Mutations in an antibody Fv modelled against a YCII-related domain-containing protein

The starting design is an antibody Fv set against a YCII-related domain-containing protein from Pseudomonadota, possibly a single domain of it. All structures and outcomes here are computed predictions, and none has been tested by experiment.

Target: MFIISITYKVDLSLVEQHLEAHRTYLDKYYSNGIFVISGATKPRTGGTIIARASRRVIIEAIVKEDPFYKAGIADYSIVEFVPSKARVGLETLLEG

Starting design: VH: EVQLLESGGGLVQPGGSLRLSCAASGFTVSLYNTMWVRQAPGKGLEWVSSISSYRGTTFYADTVKGRFTISRDNSKNTLYLQMNSLRAEDTAVYYCARKSFRFPFAIAYWGQGTLVTVSS VL: QSALTQPASVSGSPGQSITISCTGTSSDDGYVDERSWYQQHPGKAPKLMIYDDDERPSGVSNRFSGSKSGNTASLTISGLQAEDEADYYCSSFSLDGKWVFGTGTKVTVL

A model of the two together, with the target as the first chain:
């Protein structure tokens, strides 16, 4: 699994101009089964996306499709981790 | 043990309609992306349609778009394929299938298939 | 849509190694590069043999191995046995939520 961290480089007013397009982008990747959970950071300096893919290069390509990336208004970091434990009701996160 | 059991296949005339069912056991159908894949007699595999665990978003092959509708009934843990305006080229064995959550680029589980014959 | 081309047939003698190719187009908007492989015996459902180019699901013999170079994926069956006689399909996934299967290869054990 991958952690995608988004850090805004611009004021929130400019981020909000791209927010609807960003949400449509998120819906695509939730629908195809790649995105698991996402949300804004607190304080709202960016966002976090948890994703499933086979390889990092796929996540890198997906990040480049984000309207925030295309507009150049955010920086991205990607960390891969291997899930080893989950609470009852979330065991699907561990399934092969 | 994940199991998928298709039913509802049979003989139908061109222009007719048929609804296929896939009873799922060993998993909750609404939590996974599930699909129909068909195989015409003596031919290869062809993906037909998928339904997402996310808001029930649907996907269709161009060959069936506008004629086929994928759906699910979560209370019955069952996937459906409504096939309308059937043509001779829709004659195939129809498989119900599910992708893995961990391996999102592969189809891990398959049913045994149900035969649809579209013939005059 | 991307097409995946396979040889129509491949044959080998028991104990030999055979390789099945799966070639995509060089430019493919929206399809992931990874290939999966399925075995299908006559009258049976397909079975996943390889995912992510070279990974085996639990319960698949290590006689089956996958590889990929450029746009061509390969499935290799070593120590060929009579039970390996089947049809084999490669597949890829589109980020738009669509799937494509290869043209299929009949493996014959002589």
């Amino acid at each position: 699994m991958f952690i995608i961290s988004i850090t805004y480089k611009v004021d929130l007013s400019l981020v909000e101009q791209h927010l609807e397009a960003h949400r449509t982008y998120l819906d695509k990747y939730y629908s195809n089964g790649i995105f698991v959970i996402s949300g804004a950071t607190k304080p709202r300096t960016g966002g976090t996306i948890i994703a499933r893919a086979s390889r990092r290069v796929i996540i890198e390509a997906i990040v480049k499709e984000d309207p925030f990336y295309k507009a150049g208004i955010a920086d991205y970091s990607i960390v891969e981790f291997v899930p080893s434990k989950a609470r009852v009701g979330l065991e699907t996160l561990l399934e092969g | 043990e994940v199991q998928l059991l298709e039913s509802g296949g049979g003989l139908v005339q061109p222009g007719g309609s048929l609804r296929l069912s896939c009873a799922a056991s060993g998993f909750t159908v609404s939590l996974y992306n599930t699909m129909w894949v068909r195989q015409a007699p003596g031919k290869g595999l062809e993906w037909v349609s998928s339904i997402s665990s996310y808001r029930g978003t649907t996907f269709y092959a161009d060959t069936v778009k506008g004629r086929f509708t994928i759906s699910r009934d979560n209370s019955k843990n069952t996937l459906y394929l409504q096939m309308n305006s059937l043509r001779a080229e829709d004659t195939a064995v129809y498989y119900c299938a599910r992708k893995s959550f961990r391996f999102p680029f592969a189809i891990a589980y398959w049913g045994q298939g149900t035969l649809v014959t579209v013939s005059s | 849509q991307s097409a995946l081309t396979q040889p129509a047939s491949v044959s080998g003698s028991p104990g030999q190694s055979i390789t099945i190719s799966c070639t995509g187009t060089s430019s493919d908007d929206g399809y992931v590069d990874e290939r999966s492989w399925y075995q299908q015996h006559p009258g049976k459902a397909p079975k996943l043999m390889i995912y992510d180019d070279d990974e085996r699901p639990s319960g698949v013999s290590n006689r089956f191995s996958g590889s990929k170079s450029g746009n061509t994926a390969s499935l290799t069956i070593s120590g060929l046995q009579a039970e390996d006689e089947a049809d084999y399909y490669c597949s890829s996934f589109s980020l738009d939520g669509k799937w494509v299967f290869g043209t299929g290869t009949k493996v014959t054990v002589l």

Binder residues carry H: for the heavy chain or L: for the light chain, and target residues have no prefix. Numbering is sequential along each chain.

At the outset, CDR-H2 lies along the target helix spanning D27 to N32, where H:Y54 and H:R55 meet D27, and H:S52, H:T57 and H:F59 gather around S31. CDR-H3 reaches from I34 and the loop at R52 to S54 across to the C-terminus. The light chain adds salt bridges from L:E34 to R55 and from L:D96 to K28. Each round mutates the best design so far and is judged against it.

Round 1. With H:S52H and L:D54E, predicted binding moves sharply downward. H:S52 sits against S31 and hydrogen-bonds to its backbone, whereas L:D54 has no stable contact. The variant cannot be placed reliably on the target, so its new contacts are unknown. Histidine may be too bulky beside the helix, although the two mutations are not separated. Neither is kept.

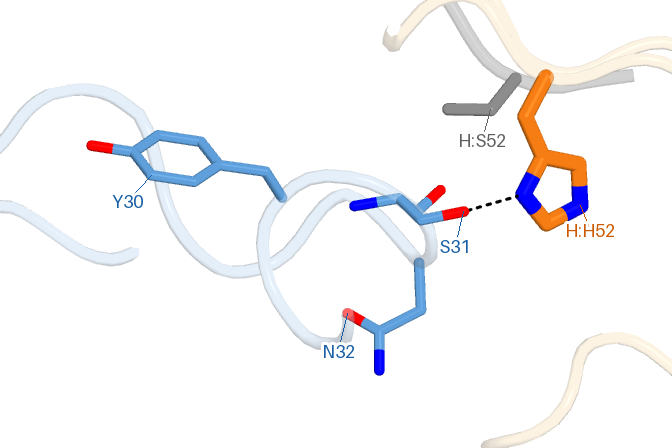
H:S52H beside Y30, S31 and N32, with the old side chain gray, the new one orange and target residues blue, as in all close-ups. Here and below, any dashes link polar atoms that lie close in one sampled model; the text follows the consensus of the predictions, so the two can differ.

Round 2. Given H:V29F and H:P104I, the model expects improved binding. Position H:29 in CDR-H1 stays off the target with either side chain. In CDR-H3, proline touches only R52, while isoleucine also reaches I34. This added hydrophobic contact is a plausible cause, though an indirect effect of H:V29F cannot be excluded. Both mutations are carried forward.

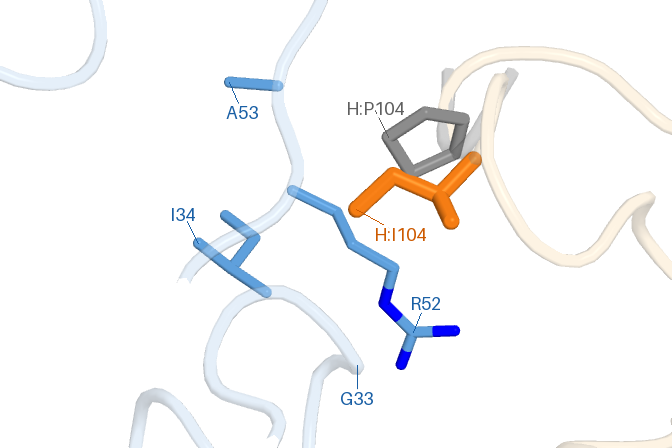
H:P104I with G33, I34, R52 and A53.

Round 3. The affinity of the H:S52E, H:Y54W variant is estimated to be far lower than that of the best design so far. The mutations replace the serine at S31 and a tyrosine that hydrogen-bonds to D27 while lying across Y30 and S31. No dependable bound arrangement emerges. Both new side chains are larger and may crowd the helix, and the pair is discarded.

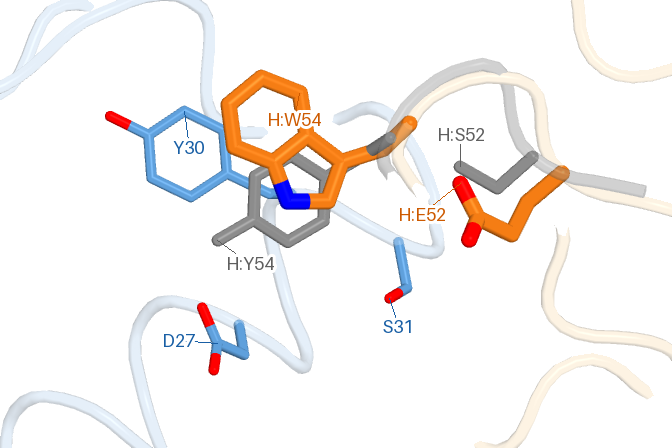
H:Y54W and H:S52E with D27, Y30 and S31.

Round 4. For H:K99R, the model returns improved binding to the target. Lysine and arginine both hydrogen-bond from CDR-H3 to the backbone of N32, and a contact between H:F101 and E95 is lost. The contacts therefore do not explain the gain, although the guanidinium group may offer better bonding geometry. The mutation is retained.

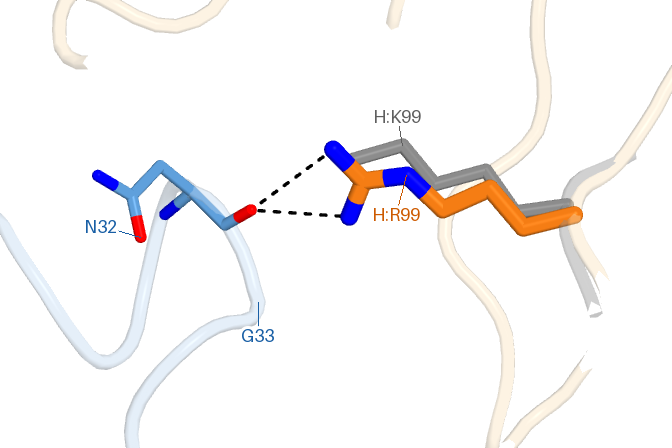
H:K99R with N32 and G33.

Round 5. Under H:Y54R, H:F103Y and H:I104V, the predicted change in binding is steeply downward. Arginine keeps none of the tyrosine's contacts with the helix, despite a charge that might suit D27. H:Y103 leaves G96, and the shorter H:V104 holds R52 but loses I34. The H:S52 hydrogen bond and a contact between H:L31 and T92 also disappear. The cost cannot be apportioned, and all three mutations are dropped.

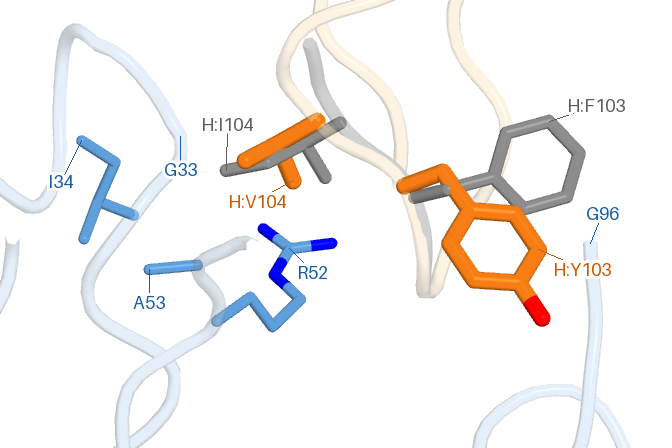
H:I104V and H:F103Y with G33, I34, R52, A53 and G96.

Round 6. Given H:S100K, H:R102Y and H:F105V, the model expects diminished binding. Lysine forfeits the serine's hydrogen bond to the E95 backbone, and valine makes none of the phenylalanine's contacts with I34, A53, S54 and I58. Tyrosine trades the arginine's contacts with P83, L94 and G96 for R52, T92 and L93. The binder settles differently, breaking a salt bridge between H:R98 and E95 and parting H:F101 from R52. The new tyrosine contacts apparently do not compensate, and the variant is set aside.

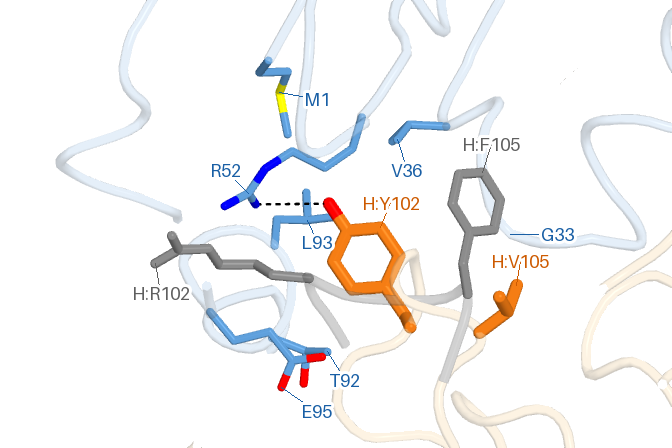
H:R102Y and H:F105V, with the old binder laid onto the new pose, beside V36, R52, T92, L93 and E95.

Round 7. The affinity of the L:K98T variant is estimated to be close to that of the best design so far. Neither residue at this CDR-L3 position engages the target, which probably explains why removing the charge matters little. The lysine stays in place.

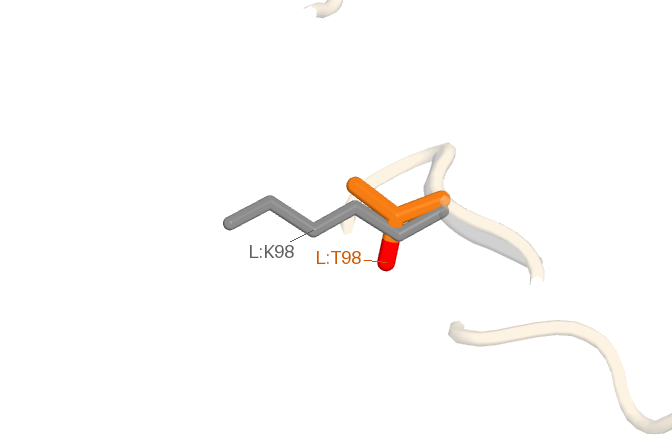
L:K98T, with no target residue near enough to be drawn.

Round 8. For H:I104R, H:F105M and L:D52N, the model returns severely impaired binding. Arginine gives up contact with I34 and R52 for a hydrogen bond to the A53 backbone, and methionine retains only I34. L:N52 hydrogen-bonds to S54, which the aspartate rested against. Elsewhere, the H:R98 salt bridge breaks and L:K68 comes near the like-charged R55. New polar bonds seem a poor exchange for the hydrophobic fit of CDR-H3, and nothing is kept.

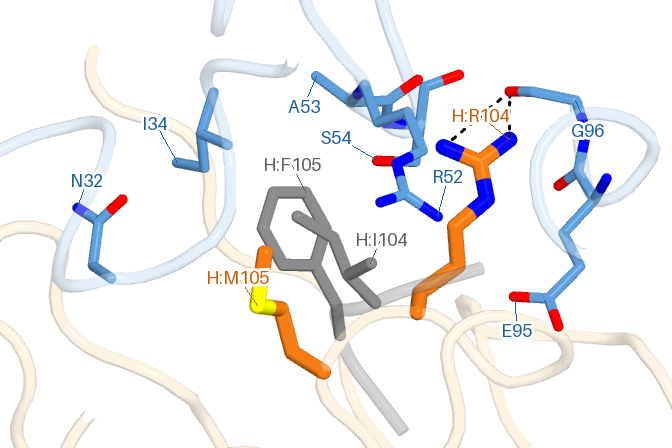
H:F105M and H:I104R with I34, R52, A53 and S54.

Round 9. With H:Y54Q and L:D33W, predicted binding moves downward. Glutamine still touches Y30 but loses S31 and the hydrogen bond to D27. Position L:33 in CDR-L1 has no lasting contact before or after. The likelier cause is thus the loss of tyrosine, whose ring and hydroxyl together span this face of the helix. The pair is not adopted.

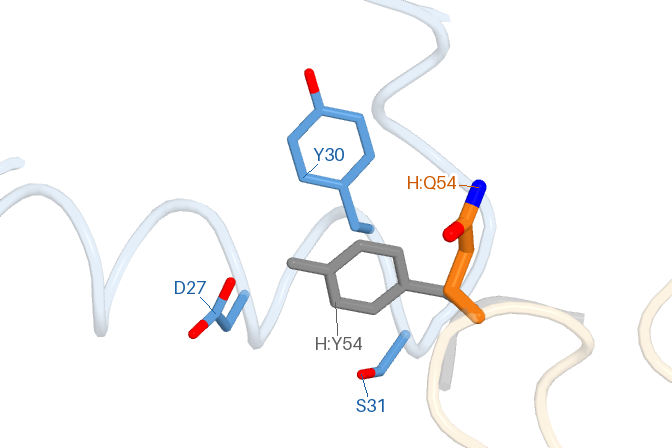
H:Y54Q with D27, Y30 and S31.

Round 10. Given H:N33Q, L:E34Y and L:L95N, the model expects greatly diminished binding. The longer H:Q33 only grazes S31, whose backbone the asparagine bonded. L:Y34 lies against R55 and I58 but lacks the glutamate's salt bridge to R55 and hydrogen bond to S54. L:N95 gains hydrogen bonds to Y29 and E65, yet loses the leucine's contact with I62 and its backbone bond to N32. Any of these losses could contribute, and all three mutations are discarded.

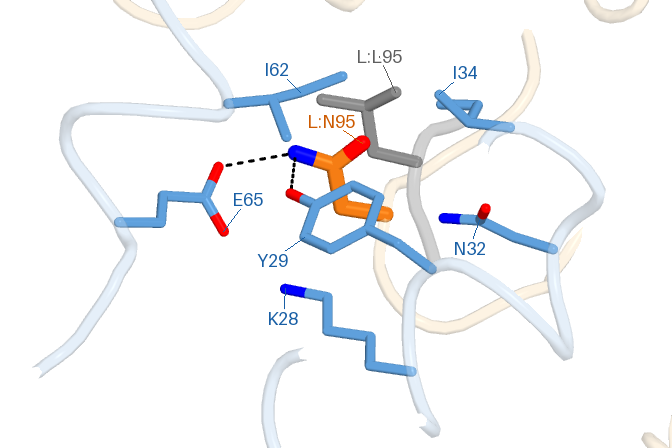
L:L95N with K28, Y29, N32, I62 and E65.

Round 11. The L:E55K variant is estimated to have about the same affinity as the best design so far. This CDR-L2 position remains clear of the target with either charge, which would account for the indifference. The glutamate is left as it is.

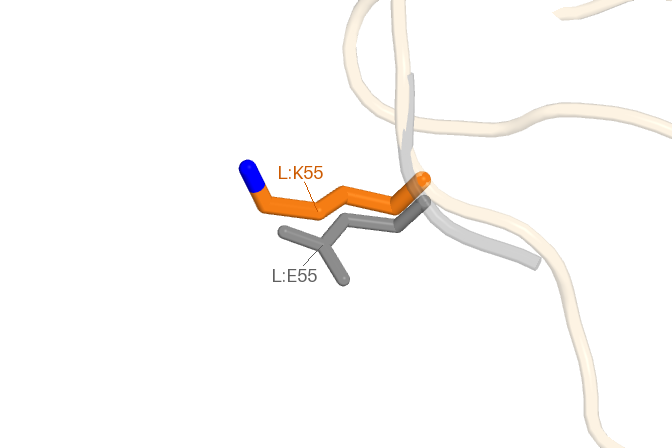
L:E55K, with no target residue within drawing range.

Round 12. For L:D52A and L:G97L, the model returns impaired binding. Alanine largely withdraws from S54, while leucine presses against N32, which glycine only brushed. Meanwhile H:T57 and H:F59 lose their hold on S31. Added bulk in CDR-L3 may disturb the neighbouring heavy-chain contacts, though the alanine could also contribute. Neither mutation is retained.

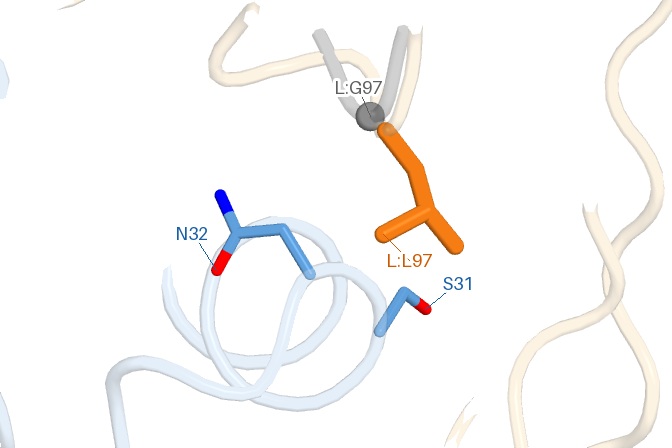
L:G97L with S31 and N32.

Round 13. Under H:T34V, H:R102L and L:K98T, the predicted change in binding is upward. H:34 and L:98 remain out of contact. Leucine at H:102 keeps L94, E95 and the backbone hydrogen bond to E95, and exchanges P83 and G96 for M1. H:S100 now rests against E95 and G96, and H:Y109 against E95. Since L:K98T alone changed little, the gain probably comes from the heavy chain, perhaps because leucine suits the nonpolar M1 and L94. All three mutations are carried forward.

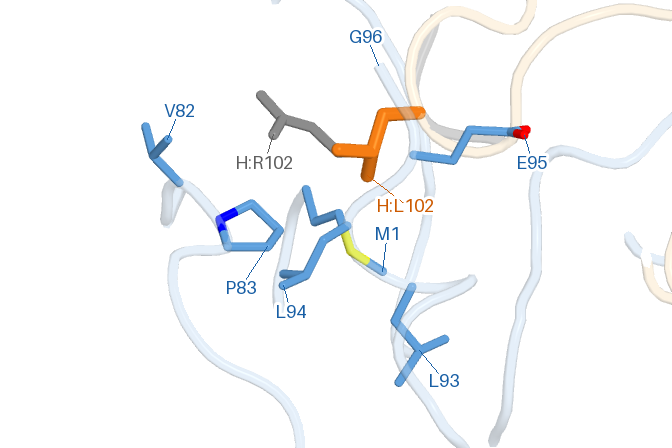
H:R102L with M1, P83, L94, E95 and G96.

Round 14. Given H:S52G and L:G97D, the model expects diminished binding. Glycine lacks the hydroxyl that bonded to the S31 backbone and scarcely reaches that residue. Aspartate adds contact with N32, but H:F59 again leaves S31, as it did when L:97 was leucine, and H:S100 leaves G96. Either the missing hydroxyl or crowding at L:97 could be responsible. The variant is set aside.

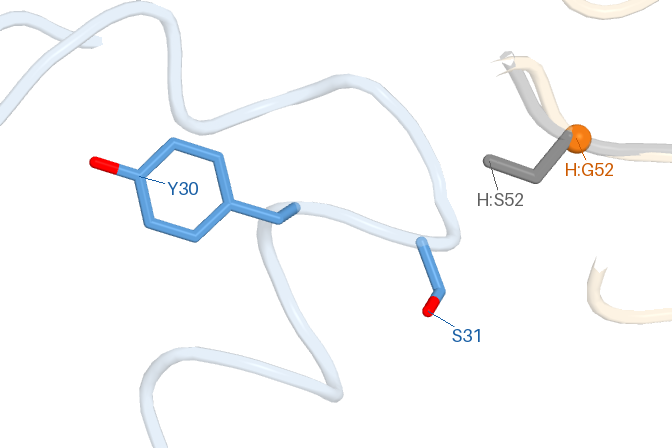
H:S52G with Y30 and S31.

Round 15. The affinity of the H:Y32F, H:F105H variant is estimated to be far below that of the best design so far. H:F32 keeps T92 but lacks the tyrosine's hydrogen bond to E95. H:H105 loses the whole patch from I34 to I58, suggesting that a smaller, polar ring fits it poorly. H:R99 also approaches the like-charged R52, and H:S100 loses E95 and G96. Both mutations are dropped.

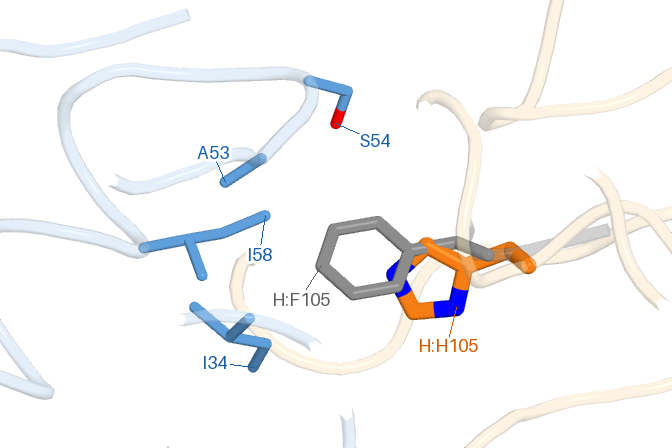
H:F105H with I34, A53, S54 and I58.

Round 16. For H:R55G and H:R98I, the model returns severely impaired binding. The salt bridges to D27 and E95, respectively, vanish, and neither replacement engages the target. H:S100 and H:Y109 also lose their C-terminal contacts. A new salt bridge from L:D33 to R55 does not make up the deficit, which suggests that at least one of the arginines matters. Neither mutation is kept.

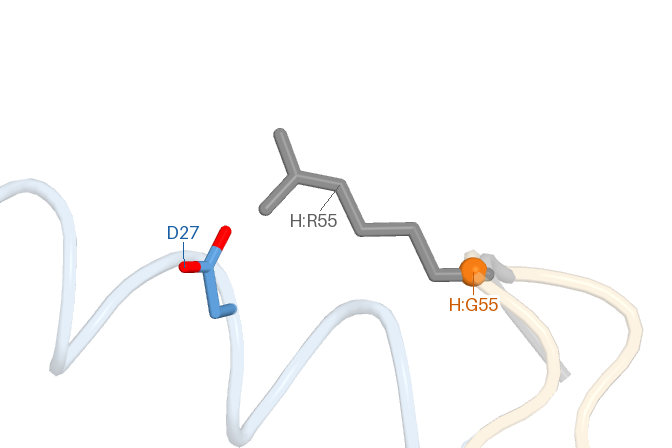
H:R55G with D27.

The best design overall is that of round 13, carrying H:V29F, H:T34V, H:K99R, H:R102L, H:P104I and L:K98T. Its interface is modelled with confidence, and its predicted binding is far better than that of the starting design.

Final design: VH: EVQLLESGGGLVQPGGSLRLSCAASGFTFSLYNVMWVRQAPGKGLEWVSSISSYRGTTFYADTVKGRFTISRDNSKNTLYLQMNSLRAEDTAVYYCARRSFLFIFAIAYWGQGTLVTVSS VL: QSALTQPASVSGSPGQSITISCTGTSSDDGYVDERSWYQQHPGKAPKLMIYDDDERPSGVSNRFSGSKSGNTASLTISGLQAEDEADYYCSSFSLDGTWVFGTGTKVTVL

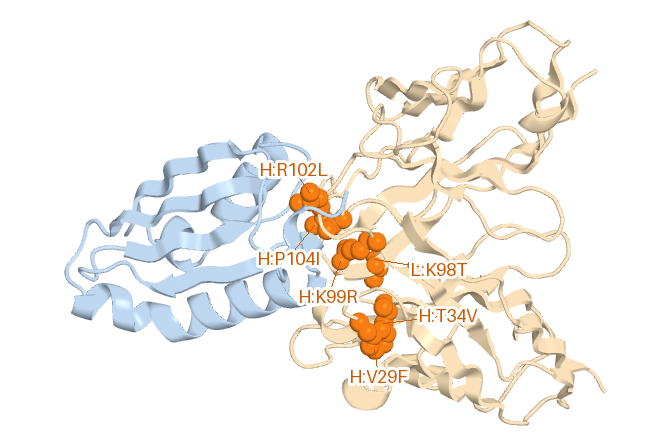
The whole final complex, with the target pale blue, the binder pale orange and side chains that differ from the start shown as orange spheres.

The predictions favor a hydrophobic CDR-H3 flanked by well-placed polar groups, although most positions were changed only in combination. The preferred loop has phenylalanine at H:101 against V36, R52 and L93, leucine at H:102 beside M1 and L94, isoleucine at H:104 reaching I34, and phenylalanine at H:105 covering I34 to I58. Along the D27 to N32 helix, the predictions favor a small hydroxyl side chain at H:52, asparagine at H:33, tyrosine at H:54, arginine at H:99 and leucine at L:95. Complementary charges complete the interface, with H:R55 and H:R98 facing D27 and E95, and L:E34 and L:D96 facing R55 and K28.

The changes to avoid, on these predictions, are enlarging or removing the side chain at H:52, replacing H:Y54, putting smaller or polar residues in place of H:I104 and H:F105, adding a side chain at L:97, and giving up the arginine salt bridges. Charge changes at L:55 and L:98, away from the target, make little predicted difference.